Target, an anti-sigma factor antagonist from Gammaproteobacteria: MNLDTQRHEDPAKSLLRVSMIGGLNTDTAPGFEATLNDAIAEDWQMVLLDMQALDYVSSAGLRVIFKAAKQLKSAGRSLAVANRQPQIEKVFQILQALPDMAVFSNDAELDEYLDAMQAKVRHHDNP

Starting binder, a nanobody: QVQLVESGGGSVQAGGSLRLSCAASGRTSSLKAMAWFRQAPGKERENVAVIIFDRDFTYYAESVKGRFTISRDNAKNTVYLQMNSLKPEDTAVYYCAALDKKGPISLRPENYDYWGQGTQVTVSS

Structure prediction before any mutation:
């Protein structure tokens, strides 16, 4: 089992999308943790894990994700997950694994959230 | 039980375009994804692009991102690679490959179940 990642940067929305291709298990978790640590060291308000091509996740893999979500939240930033396949959703549900991250069913839902967040930033000039 | 046939290769000057086609036949309903790989002389076969059939997902190698587009005609069981802004370093034999539904999604050539014979693309400066 292998895991490959691809980055897509959206500086206008301060978003880093990380597409996950393959499976996240005990063997692939260390490499993915390094990828997430690199993303956290950069200055993104949201790191989005796009799980559309992710076929498998283990509990070891989820612990890596939860650690990153907690780290970003403590810095006033966000880890988000989008496009989970049904079998991945079930693993998250069994582990009660959503408390520190935003979850989007599709890109349209994500885009609505990001547009609303940008509108809020523009209006903060009036406190 | 699945056969893949590439077409559309050839010679072109740098900056030009080519469109590769891969027609799949046989038990094509067993496939979850198709991909393009390429192999230049003296180099290992590398992934160029992947399209996953049951979801709206495509992948591109960094070296071709923004220049190449993978697409599918589901009615014809055909996958295309539109190659724009071609460079001499794109010169290679291009292979179509397919993944069976039972296999894991992958960018690695060793995980692909079916392969075409390849088509030569030559980009001159």
């Amino acid at each position: 089992m292998n895991l490959d990642t691809q980055r897509h940067e959206d500086p206008a929305k301060s978003l880093l999308r990380v597409s996950m291709i393959g499976g996240l298990n005990t063997d692939t978790a260390p490499g993915f943790e390094a990828t997430l640590n690199d993303a956290i060291a950069e200055d993104w308000q949201m790191v989005l894990l796009d799980m559309q091509a992710l076929d498998y996740v283990s509990s070891a893999g989820l612990r890596v994700i939860f650690k990153a979500a907690k780290q970003l939240k403590s810095a006033g930033r966000s880890l988000a997950v989008a496009n989970r396949q049904p079998q991945i959703e079930k693993v998250f549900q069994i582990l009660q694994a959503l408390p520190d991250m935003a979850v989007f069913s599709n890109d349209a839902e994500l885009d609505e959230y990001l547009d609303a967040m940008q509108a809020k930033v523009r209006h903060h000039d009036n406190p | 039980q699945v056969q893949l046939v590439e077409s559309g290769g050839g010679s072109v000057q740098a900056g030009g375009s080519l469109r590769l086609s891969c027609a799949a036949s046989g038990r094509t309903s067993s496939l979850k994804a198709m991909a393009w790989f390429r192999q230049a002389p003296g180099k290992e076969r590398e992934n160029v692009a992947v399209i996953i059939f049951d979801r709206d997902f495509t992948y591109y190698a960094e070296s071709v991102k923004g220049r190449f587009t993978i697409s599918r005609d589901n009615a014809k069981n055909t996958v295309y690679l539109q190659m724009n802004s071609l460079k001499p370093e794109d010169t290679a034999v291009y292979y179509c490959a397919a993944l069976d539904k039972k296999g894991p999604i992958s960018l690695r050539p060793e995980n692909y179940d079916y392969w075409g014979q390849g088509t030569q693309v030559t980009v001159s400066s």

The site on the target combines strand residues D4, Q6, R7, H8, S19 and I21 with loop residues M1, N2, G22, G23, Q52, A53, D55, Y56 and Q85. Numbering is sequential along each chain, with no antibody scheme, and every mutation is in the binder. All structures here are predicted, and the outcomes are computed from them rather than measured.

## L107I

What happens when a CDR3 leucine becomes its isomer, L107I?

Prediction: The variant ranks far higher and becomes the incumbent. Leucine packs against target D4 and I21, whereas isoleucine keeps only D4. The binder also loses R55's hydrogen bond to target Q85 and I105's contact with target A53. These losses do not explain the gain, though branching nearer the backbone may suit the loop's shape.

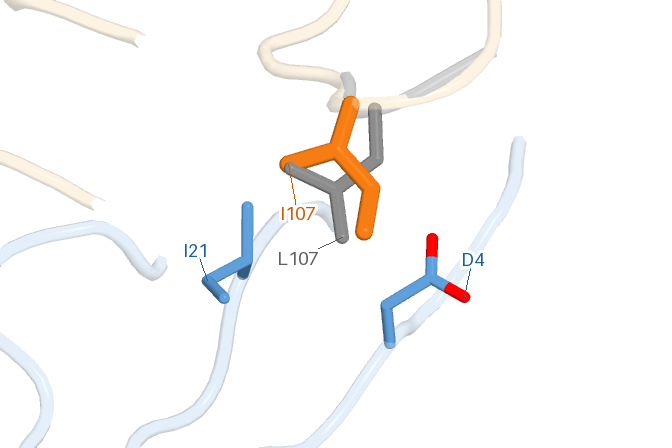
L107I beside target D4 and I21, with the old side chain gray, the new one orange and target residues blue. Only one of the repeated predictions is pictured each time, with dashes for its possible hydrogen bonds; the description keeps to bonds found in a majority of the models.

## R55L

How does leucine fare in place of a CDR2 arginine, R55L?

Prediction: It is expected to hurt badly. Binder R55 forms a salt bridge with target D55, hydrogen-bonds to the backbone of target Q52, and packs against target Q52 and Q85. Leucine can supply neither polar interaction, which probably explains why no reliable pose emerges.

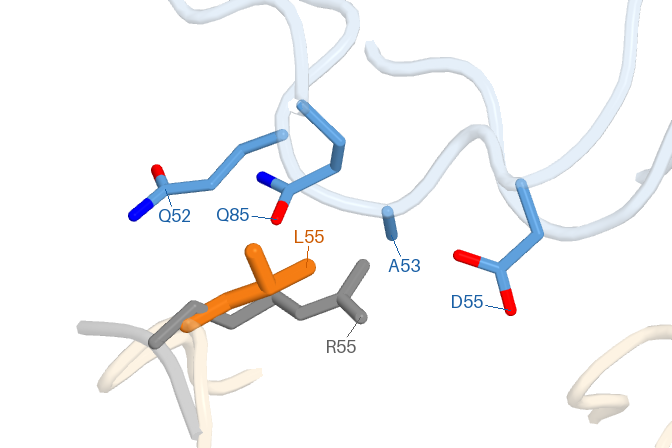
R55L laid onto the earlier pose, with target Q52, A53, D55 and Q85.

## P104T

What does threonine do in CDR3, as P104T?

Prediction: The ranking is essentially unchanged, so the incumbent stays. Proline has no steady contact, while threonine rests against target G22 and D55. Binder R55 and I105 gain hydrogen bonds, but binder F57 leaves target I21. New contacts need not add up to a better design.

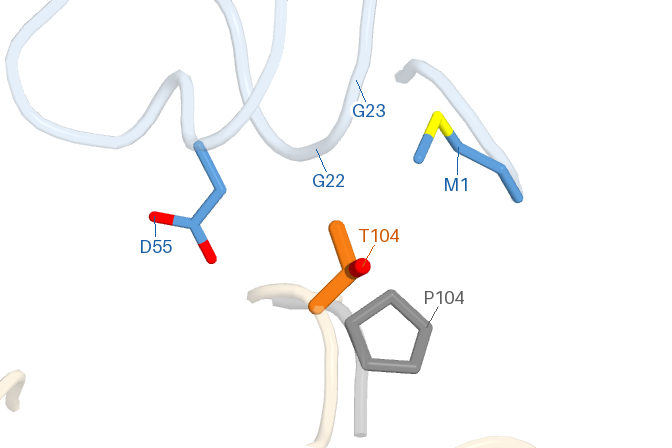
P104T with target M1, G22, G23 and D55.

## I105R

Binder I105 lies against the acidic target D55, so what follows from I105R?

Prediction: This mutation is computed to be strongly unfavorable. Isoleucine's packing gives way to an uncertain pose. Binder K32 and R55 already pair with that aspartate in the starting design, so another long cation may crowd and repel them.

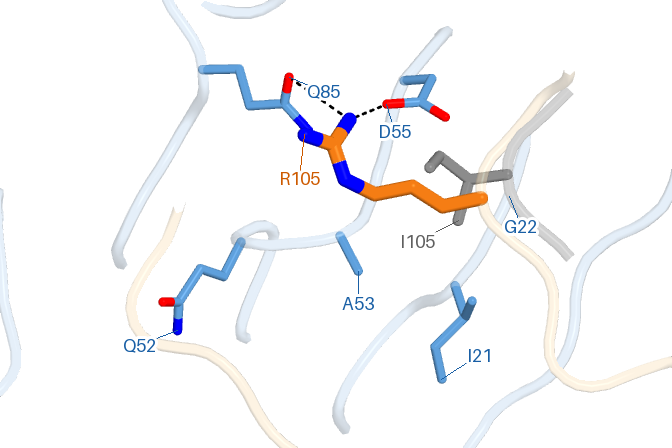
I105R with target I21, G22, Q52, A53, D55 and Q85.

## F57K

What comes of exchanging a CDR2 ring for lysine, F57K?

Prediction: The variant ranks far lower. Phenylalanine covers target I21, Q52 and A53, and with lysine the complex cannot be placed confidently. This largely nonpolar patch seems to need a broad hydrophobic partner.

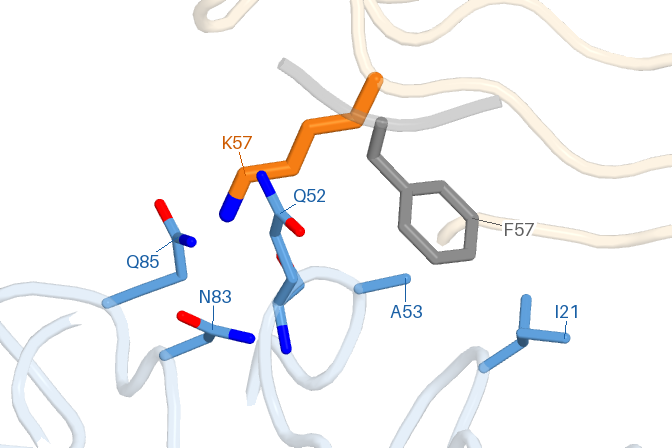
F57K laid onto the earlier pose, with target I21, Q52 and A53.

## N111D

How does turning a CDR3 amide into an acid, N111D, play out?

Prediction: It is expected to hurt. Both side chains hydrogen-bond to target N2. Binder R55 and I105 gain contacts, while binder F57 loses target I21. The contacts give no clear cause, although a negative charge may be unwelcome in a region that includes target D4.

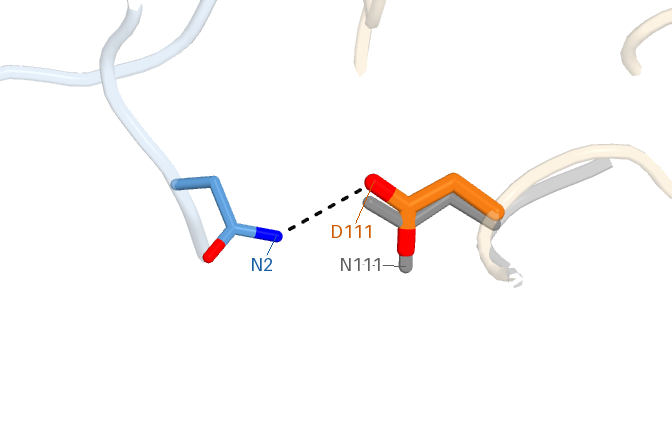
N111D with target N2.

## F57R

What about arginine at the phenylalanine position, F57R?

Prediction: This too is computed to be very unfavorable. The ring's packing on target I21, Q52 and A53 is replaced by no dependable arrangement. Arginine's flat tip is still charged and, like lysine, is apparently a poor cover for this patch.

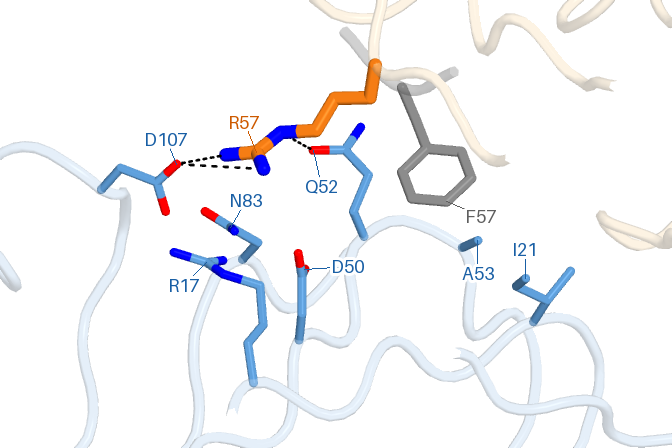
F57R with target I21, Q52, A53 and D50.

## Y59L

Where does a smaller, aliphatic residue in CDR2, Y59L, leave the design?

Prediction: It ranks lower. Tyrosine spans target Q6 and I21, but leucine reaches only I21. Binder R55 and D56 lose contacts with target Q52, and binder F57 loses target I21. New contacts with target G22 and Q85 do not compensate, suggesting that the ring helps seat CDR2.

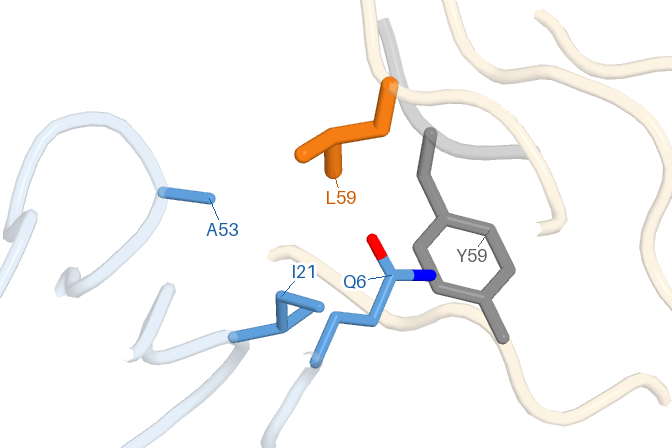
Y59L with target Q6, I21 and A53.

## I105M

What is the effect of an unbranched, neutral side chain in CDR3, I105M?

Prediction: It is expected to help, and this variant is the new incumbent. Isoleucine packs against target D55, whereas M105 hydrogen-bonds to it through the backbone. Binder R55 also regains its bond to target Q85. Flexible methionine may let the loop settle without adding charge, but both bonds also appear with P104T and N111D, so they cannot be the whole explanation.

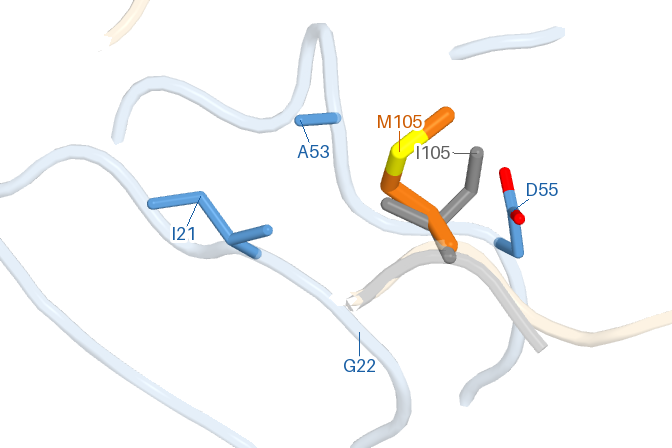
I105M with target I21, G22, A53 and D55.

## I107H

How is a polar ring received in CDR3, as I107H?

Prediction: The variant falls far below the incumbent. Isoleucine lies against target D4, while histidine yields no trustworthy pose. It could in principle bond to aspartate, but the position appears to depend on nonpolar fit.

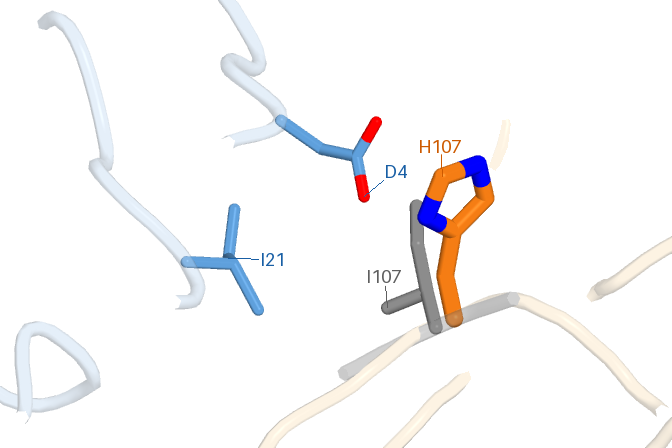
I107H with target D4 and I21.

## N111L

What if the CDR3 asparagine becomes hydrophobic, N111L?

Prediction: The change is computed to be strongly unfavorable. Asparagine hydrogen-bonds to target N2, which leucine only grazes, and binder R55 loses its salt bridge to target D55. Together with the milder setback from aspartate, this points to a preference for a neutral hydrogen-bonding group.

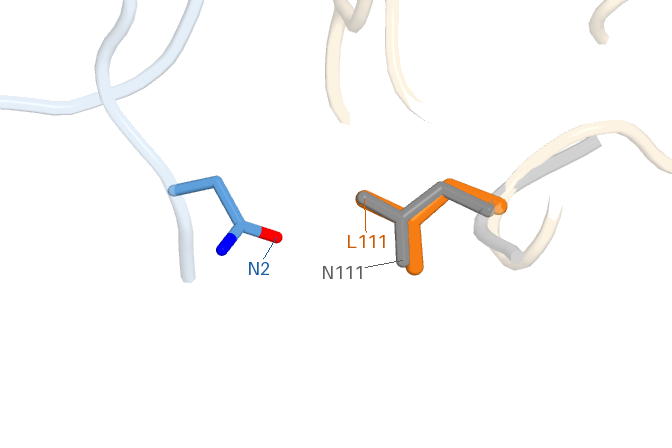
N111L with target N2.

## I107N

How does a small amide do next to target D4, as I107N?

Prediction: It is expected to hurt severely. Isoleucine's contact with target D4 is exchanged for an unresolved pose. Asparagine is not much smaller, so polarity or shape is the likelier problem.

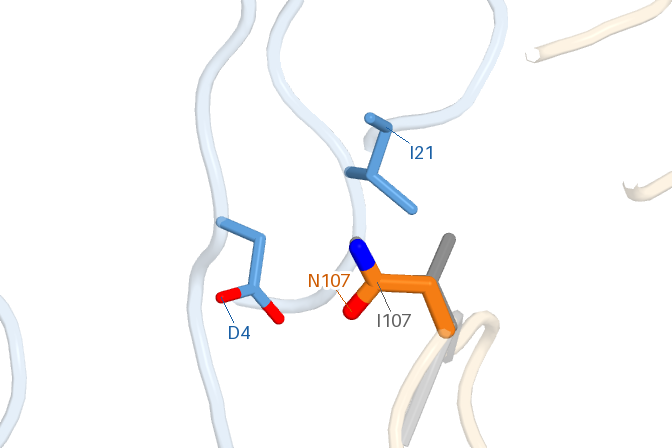
I107N laid onto the earlier pose, with target D4 and I21.

## F57G

What does removing a side chain altogether, F57G, do?

Prediction: The design ranks much lower. Glycine gives up target I21 and A53 and only brushes target Q52. Binder Y59 and M105 pick up packing, but binder R55 loses its salt bridge and both hydrogen bonds. Since no charge is added, the ring itself seems to matter, perhaps by bracing the neighboring arginine.

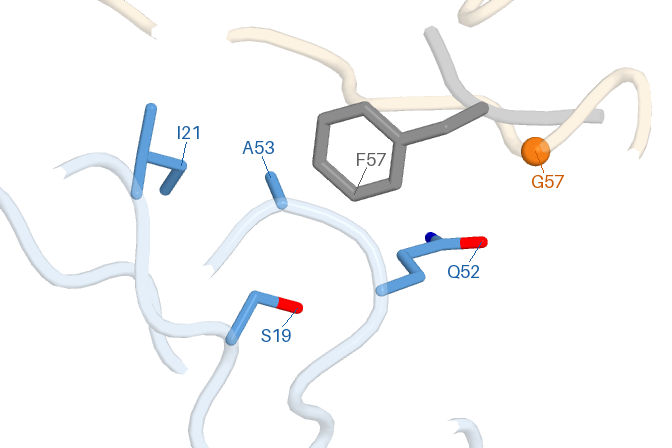
F57G with target S19, I21, Q52 and A53.

## I107Q

What about a longer amide in CDR3, I107Q?

Prediction: This mutation is also computed to be highly unfavorable. In place of isoleucine's packing on target D4, there is no credible pose. Polar residues of differing size and shape all fare poorly here, which suggests a need for a hydrophobic one.

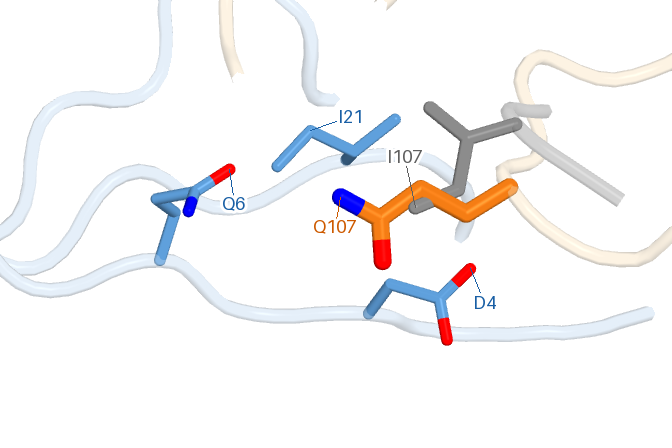
I107Q with target D4, Q6 and I21.

## R108P

What follows when proline replaces the CDR3 arginine, R108P?

Prediction: A steep drop in rank follows, with the pose left in doubt. Binder R108 packs on target N2 and forms a salt bridge with target D4. Proline removes the charge and restricts the backbone, and either could be responsible.

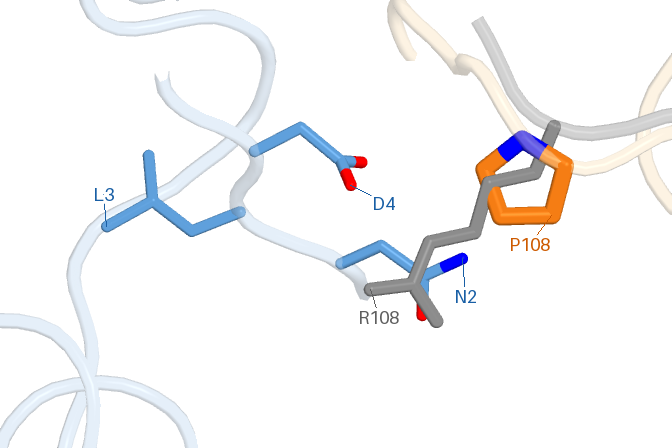
R108P with target N2, L3 and D4.

## P104I

How does isoleucine compare with the CDR3 proline, in P104I?

Prediction: The variant ranks higher and takes over as the incumbent. Proline scarcely reaches target D55, while isoleucine packs on target M1, G22 and D55. Binder F57 adds target S19, and binder I107 adds target I21. Threonine, tried on an earlier incumbent, misses target M1 and brings no gain, so nonpolar reach probably matters more than removing proline.

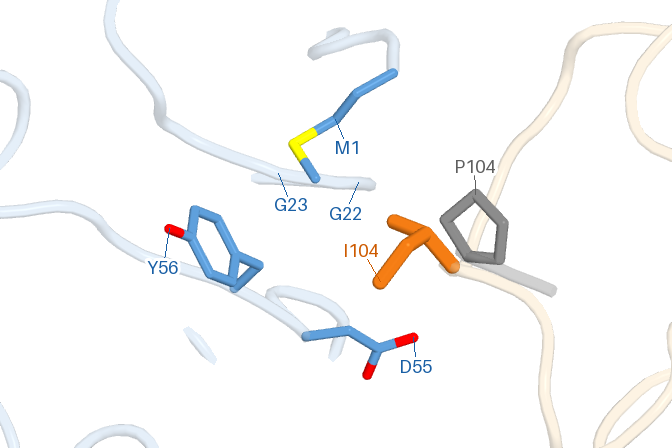
P104I with target M1, G22, G23, D55 and Y56.

## M105P

What does proline do one position along, as M105P?

Prediction: It is expected to hurt greatly. Proline packs on target D55 but has no backbone NH to donate, and methionine's hydrogen bond disappears. Binder F57, I104 and I107 lose target S19, M1 and I21 respectively, which suggests a reshaped loop.

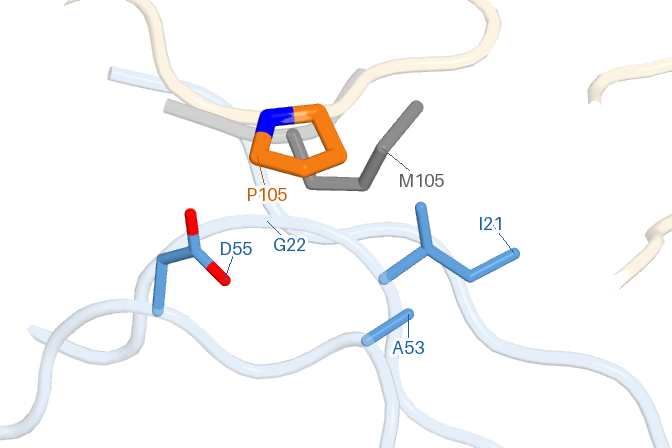
M105P with target I21, G22, A53 and D55.

## What the target wants

The best design carries P104I/I105M/L107I. It ranks far above the start, and its interface is predicted with confidence.

Final sequence: QVQLVESGGGSVQAGGSLRLSCAASGRTSSLKAMAWFRQAPGKERENVAVIIFDRDFTYYAESVKGRFTISRDNAKNTVYLQMNSLKPEDTAVYYCAALDKKGIMSIRPENYDYWGQGTQVTVSS

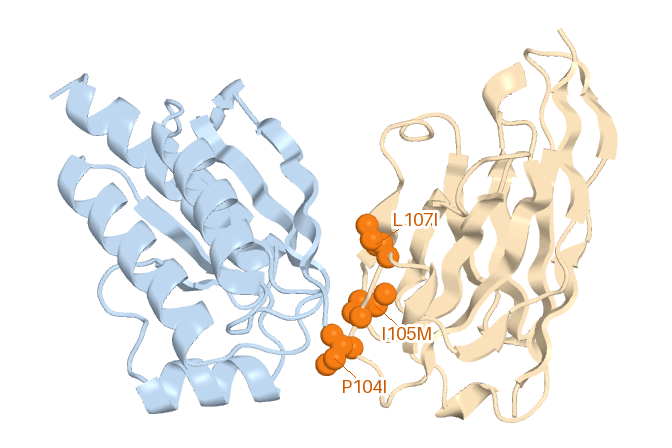
The final complex, with the target pale blue, the binder pale orange and the side chains that differ from the start as orange spheres.

In CDR2, the predictions favor binder R55 for target D55, Q52 and Q85, with aromatic F57 and Y59 over target I21 and its neighbors. In CDR3, they favor hydrophobic I104 reaching target M1 and G22, flexible M105 with its backbone bonded to target D55, and branched I107 against target D4 and I21. Binder R108 pairs with target D4, and neutral N111 bonds to target N2. Binder K32, I52, D56, Y60, E62 and K65 also make contacts but remain untested.

The predictions argue against leucine at binder position 55, losing the rings at 57 or 59, arginine or proline at 105, polar residues at 107, proline at 108, and an acid or leucine at 111.